Antibody design against the GGDEF domain of SAV0746

The target is the GGDEF domain of SAV0746, an uncharacterized membrane protein from Staphylococcus aureus. The site spans several strands, a short loop and the flanking helices, and mixes hydrophobic side chains with charged ones.

Target sequence: QSIALLLIDIDGFKDVNDTYSHKSGDAVLKQMSQLLKNYVPNQFKIFRNGGEEFSVVIHNYSLDQSVKLAENIRSGVEKSSFHLPNKEVIKLSVSIGVGYLTDDDPKSQRKVFKDADDMVHVAKNQGRNKVMFNPI

The starting binder is an antibody Fv: VH: EVQLVQSGAEVKKPGSSVKVSCKASGYIFLLYRISWVRQAPGQGLEWMGVINPFRGTTNYAQKFQGRVTITADESTSTAYMELSSLRSEDTAVYYCARLRLALEDEGDYWGQGTLVTVSS VL: NFMLTQPHSVSESPGKTVTISCTRSSGSIDDNDVQWYQQRPGSAPTTVIYENNKRPSGVPDRFSGSIDSSSNSASLTISGLKTEDEADYYCQSYYYPLSISVFGGGTKLTVL

This is the structural model for those sequences.
Amino acid sequence: QSIALLLIDIDGFKDVNDTYSHKSGDAVLKQMSQLLKNYVPNQFKIFRNGGEEFSVVIHNYSLDQSVKLAENIRSGVEKSSFHLPNKEVIKLSVSIGVGYLTDDDPKSQRKVFKDADDMVHVAKNQGRNKVMFNPI
Amino acid sequence: EVQLVQSGAEVKKPGSSVKVSCKASGYIFLLYRISWVRQAPGQGLEWMGVINPFRGTTNYAQKFQGRVTITADESTSTAYMELSSLRSEDTAVYYCARLRLALEDEGDYWGQGTLVTVSS
Amino acid sequence: NFMLTQPHSVSESPGKTVTISCTRSSGSIDDNDVQWYQQRPGSAPTTVIYENNKRPSGVPDRFSGSIDSSSNSASLTISGLKTEDEADYYCQSYYYPLSISVFGGGTKLTVL
């Protein structure tokens, strides 16, 4: 049985808080939660990890299917408008790292988390607003 | 089924340390944070701290900074809370709790509690 | 950081409505979601309200939660009060972005 982990980080989230307010950051997080609910099939759990980070746990998808879901999320966020309490509308993007594991060995679970985390860093270093993964 | 099972009651002398365990089952351990909350007899709930098992990062309440250490062992799916330099006012029931983190979660899961008695 | 202040005790008769307040000392009550826990003697707390006003499955709809920005407070309201509702009730919130948990002092509800 396979497990994929999407780690999703909102690009420039600190700038939203700094430029507009913590209330604006909170509004963005609530809207992001709803967007994720719209794109992620309801059998998969969505986690708000804290700060600007979310994760999605995907069971029994292939790597290709998991990456496609991640890309649908990235594209959906890019196309969406975020409405702030002061009535301003802003655009945001996400950087997504994909970790993938085909065996269910509990000792291997850290690897899927580390791979996803490493790939978020790669996405950010390569210009943000993208999905990154290790081809197996 | 999500379960948090804590180690048994302990009686300790002032100045010593206690380490309480919290074994988690029924979910992927690295996905959730574990917090520790205590309750002295007749008193309210007092948050002590939290650990993210994946990142190994912790946050502690100011009151316990320097005396509390929270750790996690992913190989056994077990979190630990160690409180040092015990005093009589540390007599309490100590709870671990798995925090609500998934959007679909409707609440926390709590361990059964561990009574720690500090007496001379 | 901030404190959450609750009345020490409240009491009310069966069938009536009780409201337990939870006032935030600094910053806005709107900044972070408020949870409410019920605790009976000898038991771990259980969630009766999360995200300000949502009920977990199995919690009766006579339990409701609300936020009042003008008084900087949250409230737990229990209507149609039953003797089994006699318990301690705690509000809780977080200090973002550090995910530090803050509990109210607790309220003993007596059903007379």
């Amino acid at each position: 049985q396979s497990i994929a982990l999407l780690l999703i980080d909102i690009d420039g989230f600190k700038d939203v808080n700094d430029t507009y307010s913590h209330k604006s950051g909170d509004a963005v997080l609530k809207q992001m939660s709803q967007l994720l609910k719209n794109y992620v099939p309801n059998q998969f759990k969505i986690f708000r990890n804290g700060g600007e980070e979310f994760s999605v746990v995907i069971h029994n998808y292939s790597l290709d299917q998991s990456v496609k879901l991640a890309e649908n999320i990235r594209s959906g966020v890019e196309k969406s408008s975020f409405h702030l309490p002061n009535k301003e509308v802003i655009k945001l993007s996400v950087s997504i790292g994909v970790g993938y594991l085909t065996d269910d060995d509990p000792k291997s679970q850290r690897k899927v988390f580390k791979d996803a985390d490493d790939m978020v860093h790669v996405a950010k270093n390569q210009g943000r607003n993208k999905v990154m993964f290790n081809p197996i | 089924e999500v379960q948090l099972v804590q180690s048994g009651a302990e009686v300790k002398k002032p100045g010593s340390s206690v380490k309480v365990s919290c074994k988690a089952s029924g979910y992927i351990f690295l996905l959730y944070r574990i917090s520790w909350v205590r309750q002295a007899p007749g008193q309210g709930l007092e948050w002590m701290g939290v650990i993210n098992p994946f990142r190994g990062t912790t946050n502690y309440a100011q009151k316990f900074q320097g005396r509390v250490t929270i750790t996690a062992d992913e190989s056994t799916s077990t979190a630990y809370m160690e409180l040092s330099s015990l005093r009589s006012e540390d007599t309490a029931v100590y709870y671990c709790a798995r925090l609500r983190l998934a959007l679909e979660d409707e609440g926390d899961y709590w361990g059964q509690g561990t009574l720690v008695t500090v007496s001379s | 950081n901030f404190m959450l202040t609750q009345p020490h005790s409240v009491s009310e008769s069966p069938g009536k409505t009780v409201t337990i307040s939870c006032t935030r000392s600094s910053g806005s009550i709107d900044d972070n979601d408020v949870q409410w826990y019920q605790q009976r003697p000898g038991s771990a707390p259980t969630t009766v309200i999360y995200e300000n006003n949502k009920r977990p499955s199995g919690v009766p709809d006579r339990f409701s939660g609300s936020i009042d920005s003008s008084s900087n407070s949250a409230s737990l309201t229990i209507s149609g009060l039953k003797t089994e509702d006699e318990a301690d009730y705690y509000c809780q919130s977080y200090y973002y972005p550090l995910s530090i948990s803050v509990f109210g002092g607790g309220t003993k509800l007596t059903v007379l």

Heavy- and light-chain residues carry the prefixes H: and L:, and residues without a prefix belong to the target. Numbering runs sequentially along each chain and follows no antibody scheme. All structures and effects described here come from computation, not from experiment. Each mutant is made from the current lead, initially the starting design, and compared with it.

The predicted binding call for H:Leu31→Phe is a loss. In CDR-H1, H:Leu31 rests on a hydrophobic patch formed by Phe47, Val57 and Phe113. Phenylalanine reaches the same residues, but H:Ile28 leaves Phe113, H:Phe54 leaves Lys114, and the H:Pro53 backbone loses its hydrogen bond to Arg110. The larger ring probably fits only at its neighbors' expense.

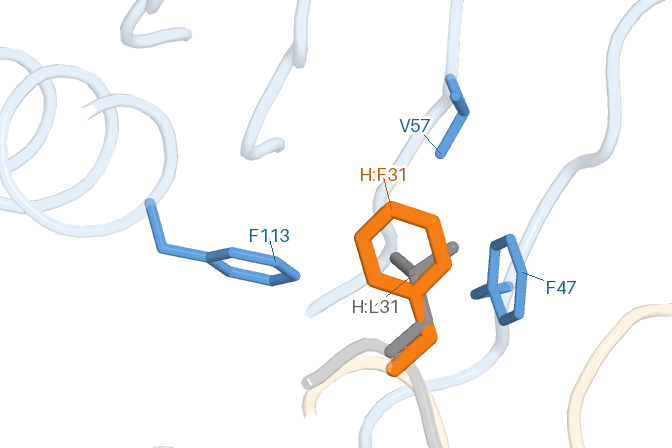
H:Leu31→Phe beside Phe47, Val57 and Phe113, with the old side chain gray, the new one orange and target residues blue. In every panel, a dashed line is a polar contact in that particular model; the description keeps to bonds found in a majority of the models.

According to the prediction, H:Leu31→Phe/H:Arg33→Tyr/H:Glu104→Asp makes the binder far worse at holding the target. H:Tyr33 preserves the arginine's hydrogen bond to the Asn49 backbone, H:Asp104 gains a salt bridge to Lys37, and H:Phe31 extends to Leu5. However, both H:Ile28 and H:Leu30 come away from Phe113. Crowding at H:31 may again contribute, though the other mutations could share the blame.

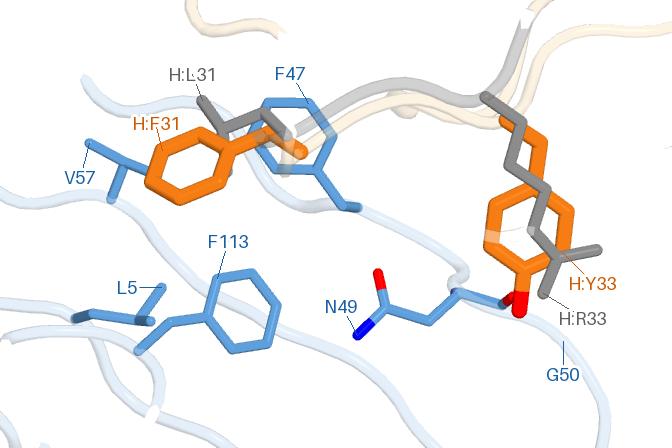
H:Leu31→Phe/H:Arg33→Tyr with Leu5, Phe47, Asn49, Val57 and Phe113.

For the L:Asp31→Phe mutant, the modelled interface binds worse. This CDR-L1 mutation removes a negative charge near Asp26 and lays a ring against Lys23 and Pro85, which looks locally favorable. The cost may lie in the heavy chain, where the backbone hydrogen bonds from H:Pro53 to Arg110 and from H:Leu101 to Arg48 disappear.

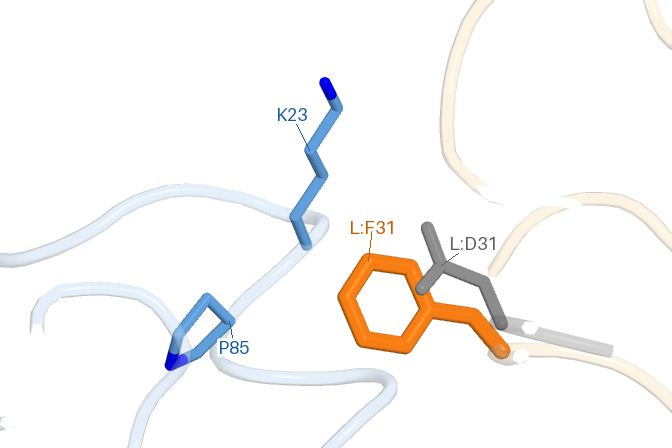
L:Asp31→Phe near Lys23 and Pro85, with the old binder overlaid on the new pose.

The computed call for H:Leu30→Phe/H:Leu101→Trp/L:Tyr96→Glu is a large loss of binding. In the current lead, H:Leu30 lies against Arg110 and Phe113, while H:Leu101 in CDR-H3 contacts Phe47 and pairs its backbone with that of Arg48. L:Tyr96 has no consistent partner. The mutant cannot be placed reliably on the target, so overfilling of the leucine sites is only a possible explanation.

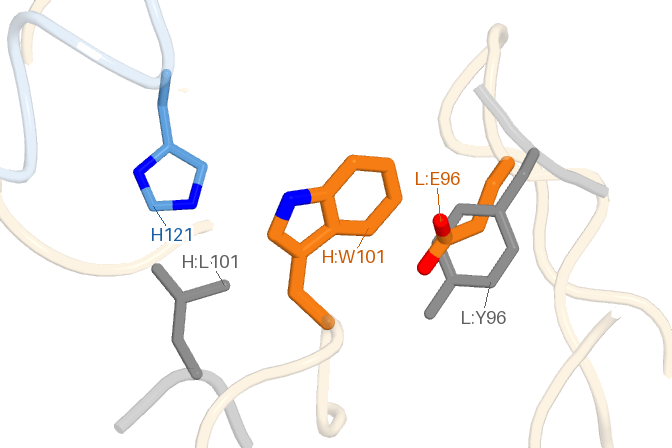
H:Leu101→Trp/L:Tyr96→Glu with His121, the old binder overlaid on the new pose.

According to the prediction, H:Leu31→Ile makes the binder better at holding the target, and this mutant becomes the current lead. Isoleucine keeps Phe47 and Phe113, drops Val57 and adds no new partner, so the contacts alone do not explain the gain. Its branch close to the backbone may suit the patch while keeping the same size and hydrophobicity.

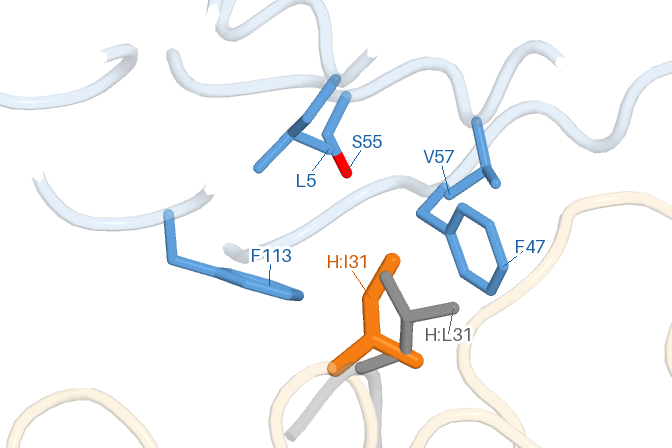
H:Leu31→Ile among Leu5, Phe47, Ser55, Val57 and Phe113.

For the H:Ile31→Leu/H:Pro53→Thr/H:Asp108→Pro mutant, the interface is expected to bind far worse. Leucine regains Val57 and H:Thr53 keeps the backbone bond to Arg110, but H:Ile28 loses Phe113 and H:Leu101 loses Phe47. Undoing the isoleucine probably accounts for part of the drop. Neither residue at H:108 holds the target, although removing one proline and adding another could reshape the loops.

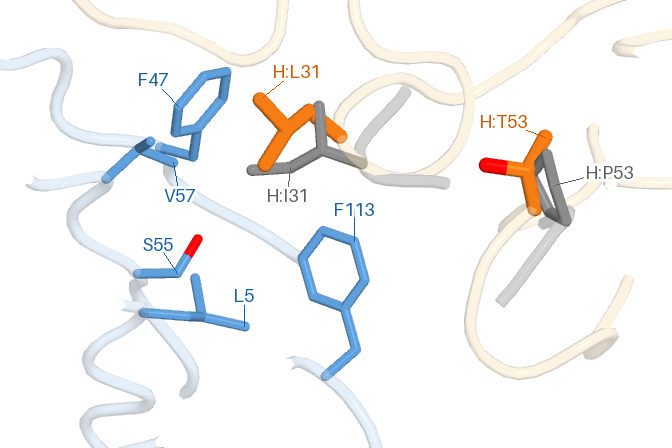
H:Ile31→Leu/H:Pro53→Thr with Leu5, Phe47, Ser55, Val57 and Phe113.

The predicted binding call for H:Ile31→Val/H:Leu101→Gln/H:Leu103→His is a large loss. In the current lead, H:Leu103 sits against Ser33, Lys37 and Ile46 and pairs with the Ile46 backbone. The mutant makes both CDR-H3 leucines polar and shortens H:31, and no dependable bound arrangement emerges. Weaker hydrophobic packing across the site is a plausible cause.

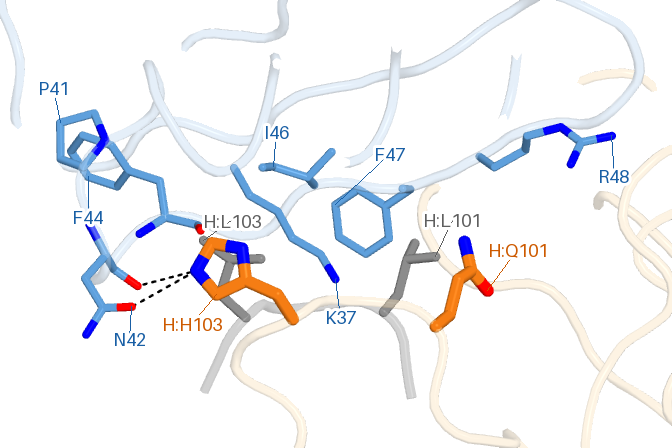
H:Leu101→Gln/H:Leu103→His with Lys37, Ile46, Phe47 and Arg48, the old binder overlaid on the new pose.

H:Arg55→Asn is predicted to make the binder worse at holding the target. This CDR-H2 arginine forms salt bridges with Glu53 and Asp117, whereas the short, neutral asparagine finds no lasting contact. That acidic pair seems to favor a long, positively charged partner.

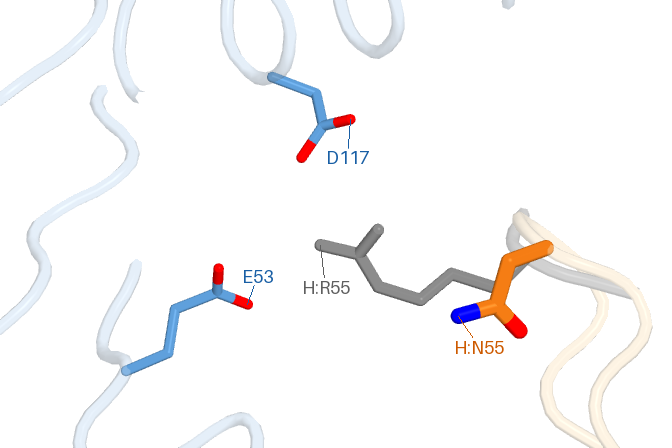
H:Arg55→Asn with Glu53 and Asp117.

For the H:Tyr32→Asn mutant, the computed interface binds worse. The tyrosine ring leans on Phe47, and asparagine gives up that contact. H:Tyr27 picks up Lys45 and Phe47, but H:Leu101 loses both Phe47 and its backbone bond to Arg48. The ring at H:32 may therefore help seat CDR-H3 as well.

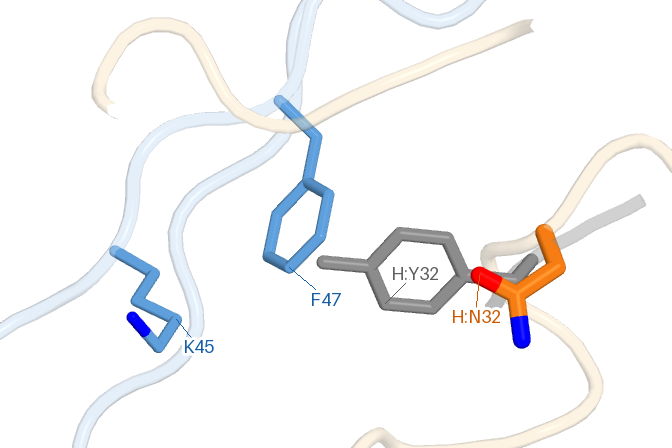
H:Tyr32→Asn with Lys45 and Phe47.

The modelled binding call for H:Ile28→Asn/H:Ile31→Gln/H:Leu103→Ile is a large loss. H:Asn28 trades packing against Val57 and Phe113 for a hydrogen bond to Gln109, and H:Gln31 puts an amide against Phe47 and Phe113. H:Ile103 keeps the leucine's contacts and adds the target's Phe54, while H:Arg55 loses Asp117. Polar groups on the hydrophobic patch are the likeliest problem, though no mutation is isolated here.

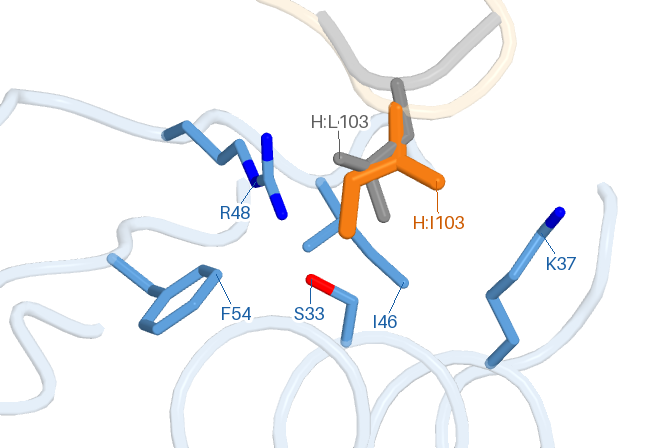
H:Leu103→Ile with the target's Ser33, Lys37, Ile46, Arg48 and Phe54.

According to the prediction, H:Tyr32→Trp weakens the binder's hold on the target. Tryptophan still meets Phe47, but the antibody shifts. H:Arg33 moves its hydrogen bond from the Asn49 backbone to that of Arg48, and H:Pro53 and H:Phe54 lose their backbone bonds to Arg110. Together with the asparagine result, this suggests that H:32 needs a ring of about tyrosine's size.

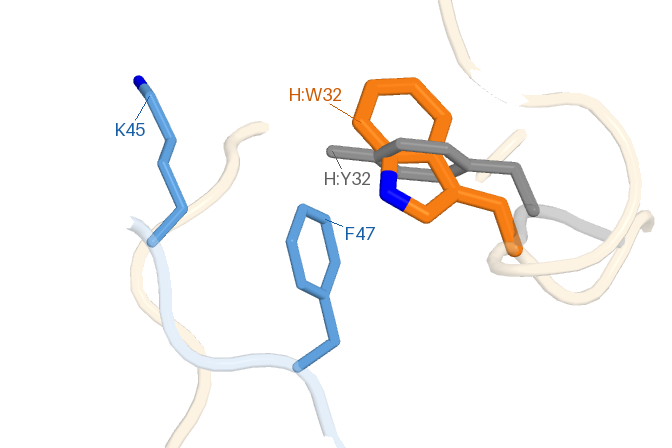
H:Tyr32→Trp with Lys45 and Phe47.

For the H:Ile31→Val/H:Ala102→Tyr/H:Glu104→Leu mutant, predicted binding is far worse. In the current lead, H:Ala102 sits directly against Phe47 and H:Glu104 only grazes Phe44, Lys45 and Ile46. A tyrosine may not fit in the alanine's space, but the mutant's placement is too uncertain for contacts to settle the cause.

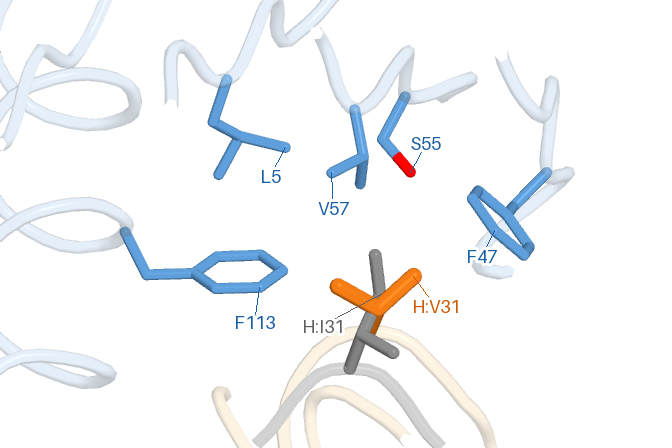
H:Ile31→Val with Leu5, Phe47, Ser55, Val57 and Phe113.

The computed binding call for H:Phe54→Asp/H:Glu104→Gln is a slight gain, and both mutations pass into the current lead. H:Asp54 gives up packing against Lys114 and Asp117 but forms a salt bridge with Arg110. H:Gln104 lies along Lys45 and hydrogen bonds to the backbone of Phe44 and Ile46, plausibly because an amide can donate hydrogen bonds where glutamate cannot. Elsewhere, H:Tyr32 gains a bond to Lys45 and H:Leu101 loses its bond to Arg48. Either mutation could be responsible for the gain.

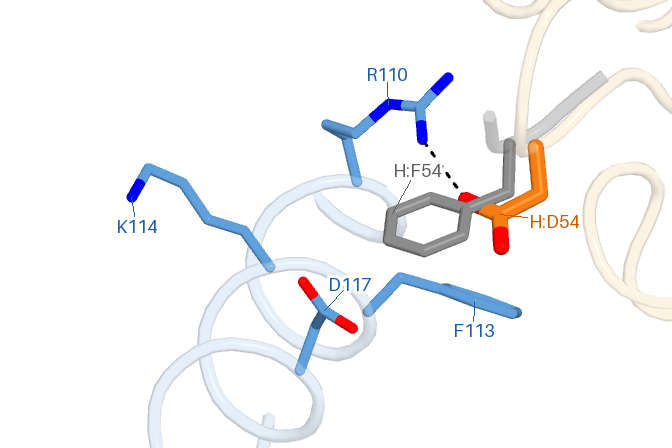
H:Phe54→Asp with Arg110, Phe113, Lys114 and Asp117.

H:Leu101→Val is expected to make the binder worse at holding the target. Valine keeps Phe47 and even restores the backbone bond to Arg48, so the local contacts do not explain the result. Farther away, H:Pro53 loses its bond to Arg110 and the framework residue H:Glu74 stops packing against it, which hints that the shorter side chain changes how the antibody sits.

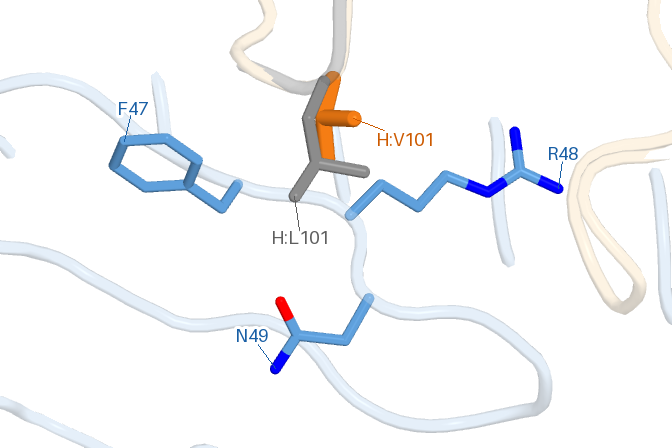
H:Leu101→Val with Phe47, Arg48 and Asn49.

For the H:Ile31→Glu mutant, the modelled interface binds far worse. In the current lead the isoleucine touches Phe47, Val57 and Phe113, and with glutamate the antibody has no well-defined position on the target. Burying a charge on a hydrophobic patch is costly, which probably explains why a single mutation does so much damage.

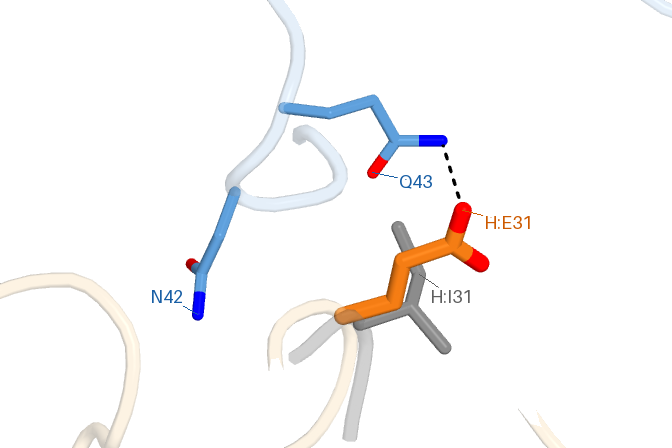
H:Ile31→Glu with Asn42 and Gln43, the old binder overlaid on the new pose.

The predicted binding call for H:Arg55→Trp/H:Ala102→Arg is a large loss. In the current lead, H:Arg55 only brushes Glu53, and H:Ala102 is tucked against Lys45 and Phe47. The mutant yields no trustworthy complex. A large cation beside Lys45 could both clash and repel, and tryptophan offers the acidic pair no charge, but these effects cannot be separated.

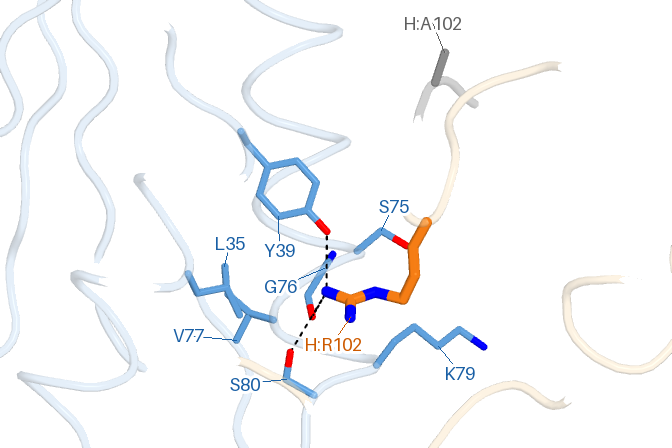
H:Ala102→Arg with Leu35, Tyr39, Val77 and Lys79, the old binder overlaid on the new pose.

According to the prediction, H:Asp54→Phe/H:Gly56→Arg/L:Tyr95→Lys makes the binder better at holding the target, and this mutant becomes the current lead. The restored phenylalanine again covers Phe113, Lys114 and Asp117, and H:Leu101 recovers its backbone bond to Arg48. H:Arg56 sits near the like charge of Arg110, and L:Lys95 makes no regular contact. Having H:Phe54 together with H:Gln104 is a reasonable explanation, though the three mutations arrive together.

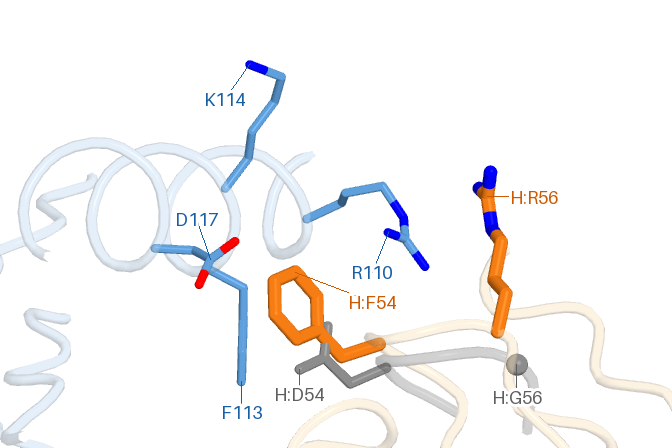
H:Asp54→Phe/H:Gly56→Arg with Arg110, Phe113, Lys114 and Asp117.

For the H:Phe54→Met/H:Gln104→Asp mutant, the computed interface binds slightly worse. Methionine keeps Phe113 and the backbone bond to Arg110 but misses Lys114 and Asp117. Aspartate replaces the glutamine's bonds to the target backbone with a salt bridge to Lys45. H:Ile28 and H:Ile31 lose some packing while H:Leu101 gains some, and these trades may explain why the cost is small.

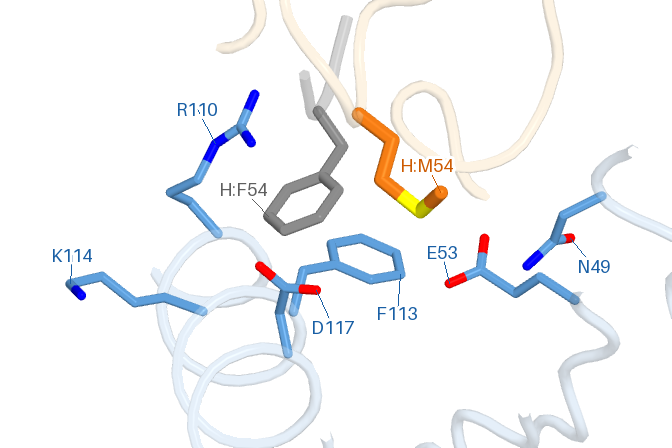
H:Phe54→Met with Asn49, Glu53, Arg110, Phe113, Lys114 and Asp117.

The predicted binding call for H:Arg56→Asp is essentially no change, and the current lead keeps its arginine. Aspartate removes the like charge near Arg110 without forming a contact of its own, and H:Phe54 loses Lys114. Tolerance of a charge reversal suggests that this side chain contributes little.

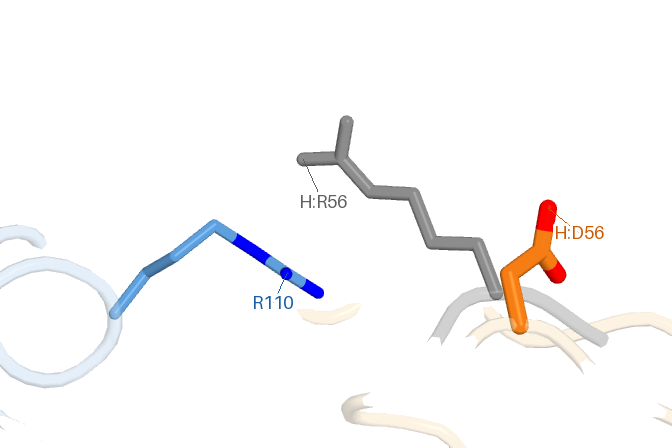
H:Arg56→Asp with Arg110.

The best design overall carries H:Leu31→Ile/H:Gly56→Arg/H:Glu104→Gln/L:Tyr95→Lys. It is predicted to bind far better than the starting design, and its interface is modelled with confidence.

Final sequence: VH: EVQLVQSGAEVKKPGSSVKVSCKASGYIFLIYRISWVRQAPGQGLEWMGVINPFRRTTNYAQKFQGRVTITADESTSTAYMELSSLRSEDTAVYYCARLRLALQDEGDYWGQGTLVTVSS VL: NFMLTQPHSVSESPGKTVTISCTRSSGSIDDNDVQWYQQRPGSAPTTVIYENNKRPSGVPDRFSGSIDSSSNSASLTISGLKTEDEADYYCQSYKYPLSISVFGGGTKLTVL

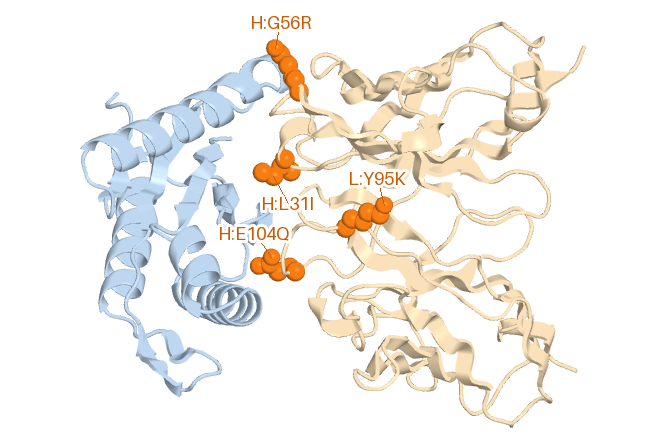
The whole final complex, with the target pale blue, the binder pale orange and side chains that differ from the start as orange spheres.

The predictions favor a binder whose heavy chain covers Phe47, Val57 and Phe113 with hydrophobic side chains of the proper size. Isoleucine is the best residue tried at H:31, flanked by aliphatic H:Ile28 and H:Leu30 and by tyrosine at H:32. In CDR-H2, the favored arrangement has backbone hydrogen bonds from H:53 and H:54 to Arg110, phenylalanine at H:54 lying along the helix, and arginine at H:55 facing Glu53 and Asp117.

In CDR-H3, the predictions favor leucines at H:101 and H:103, whose backbones pair with the target strand at Arg48 and Ile46, with a small alanine between them. Glutamine at H:104 bonds to the target backbone and H:Asp105 pairs with Lys45. The preferences at H:28, H:30, H:54 and H:102 to H:104 rest on combined mutations and are less certain, while the charge at H:56 appears to matter little.

The predictions argue against a negative charge or an aromatic ring at H:31, a much smaller or a larger residue at H:32, shortening H:101 and removing the charge at H:55. They also disfavor new local contacts that come at the expense of the packing around Phe113 or the backbone bonds to Arg110.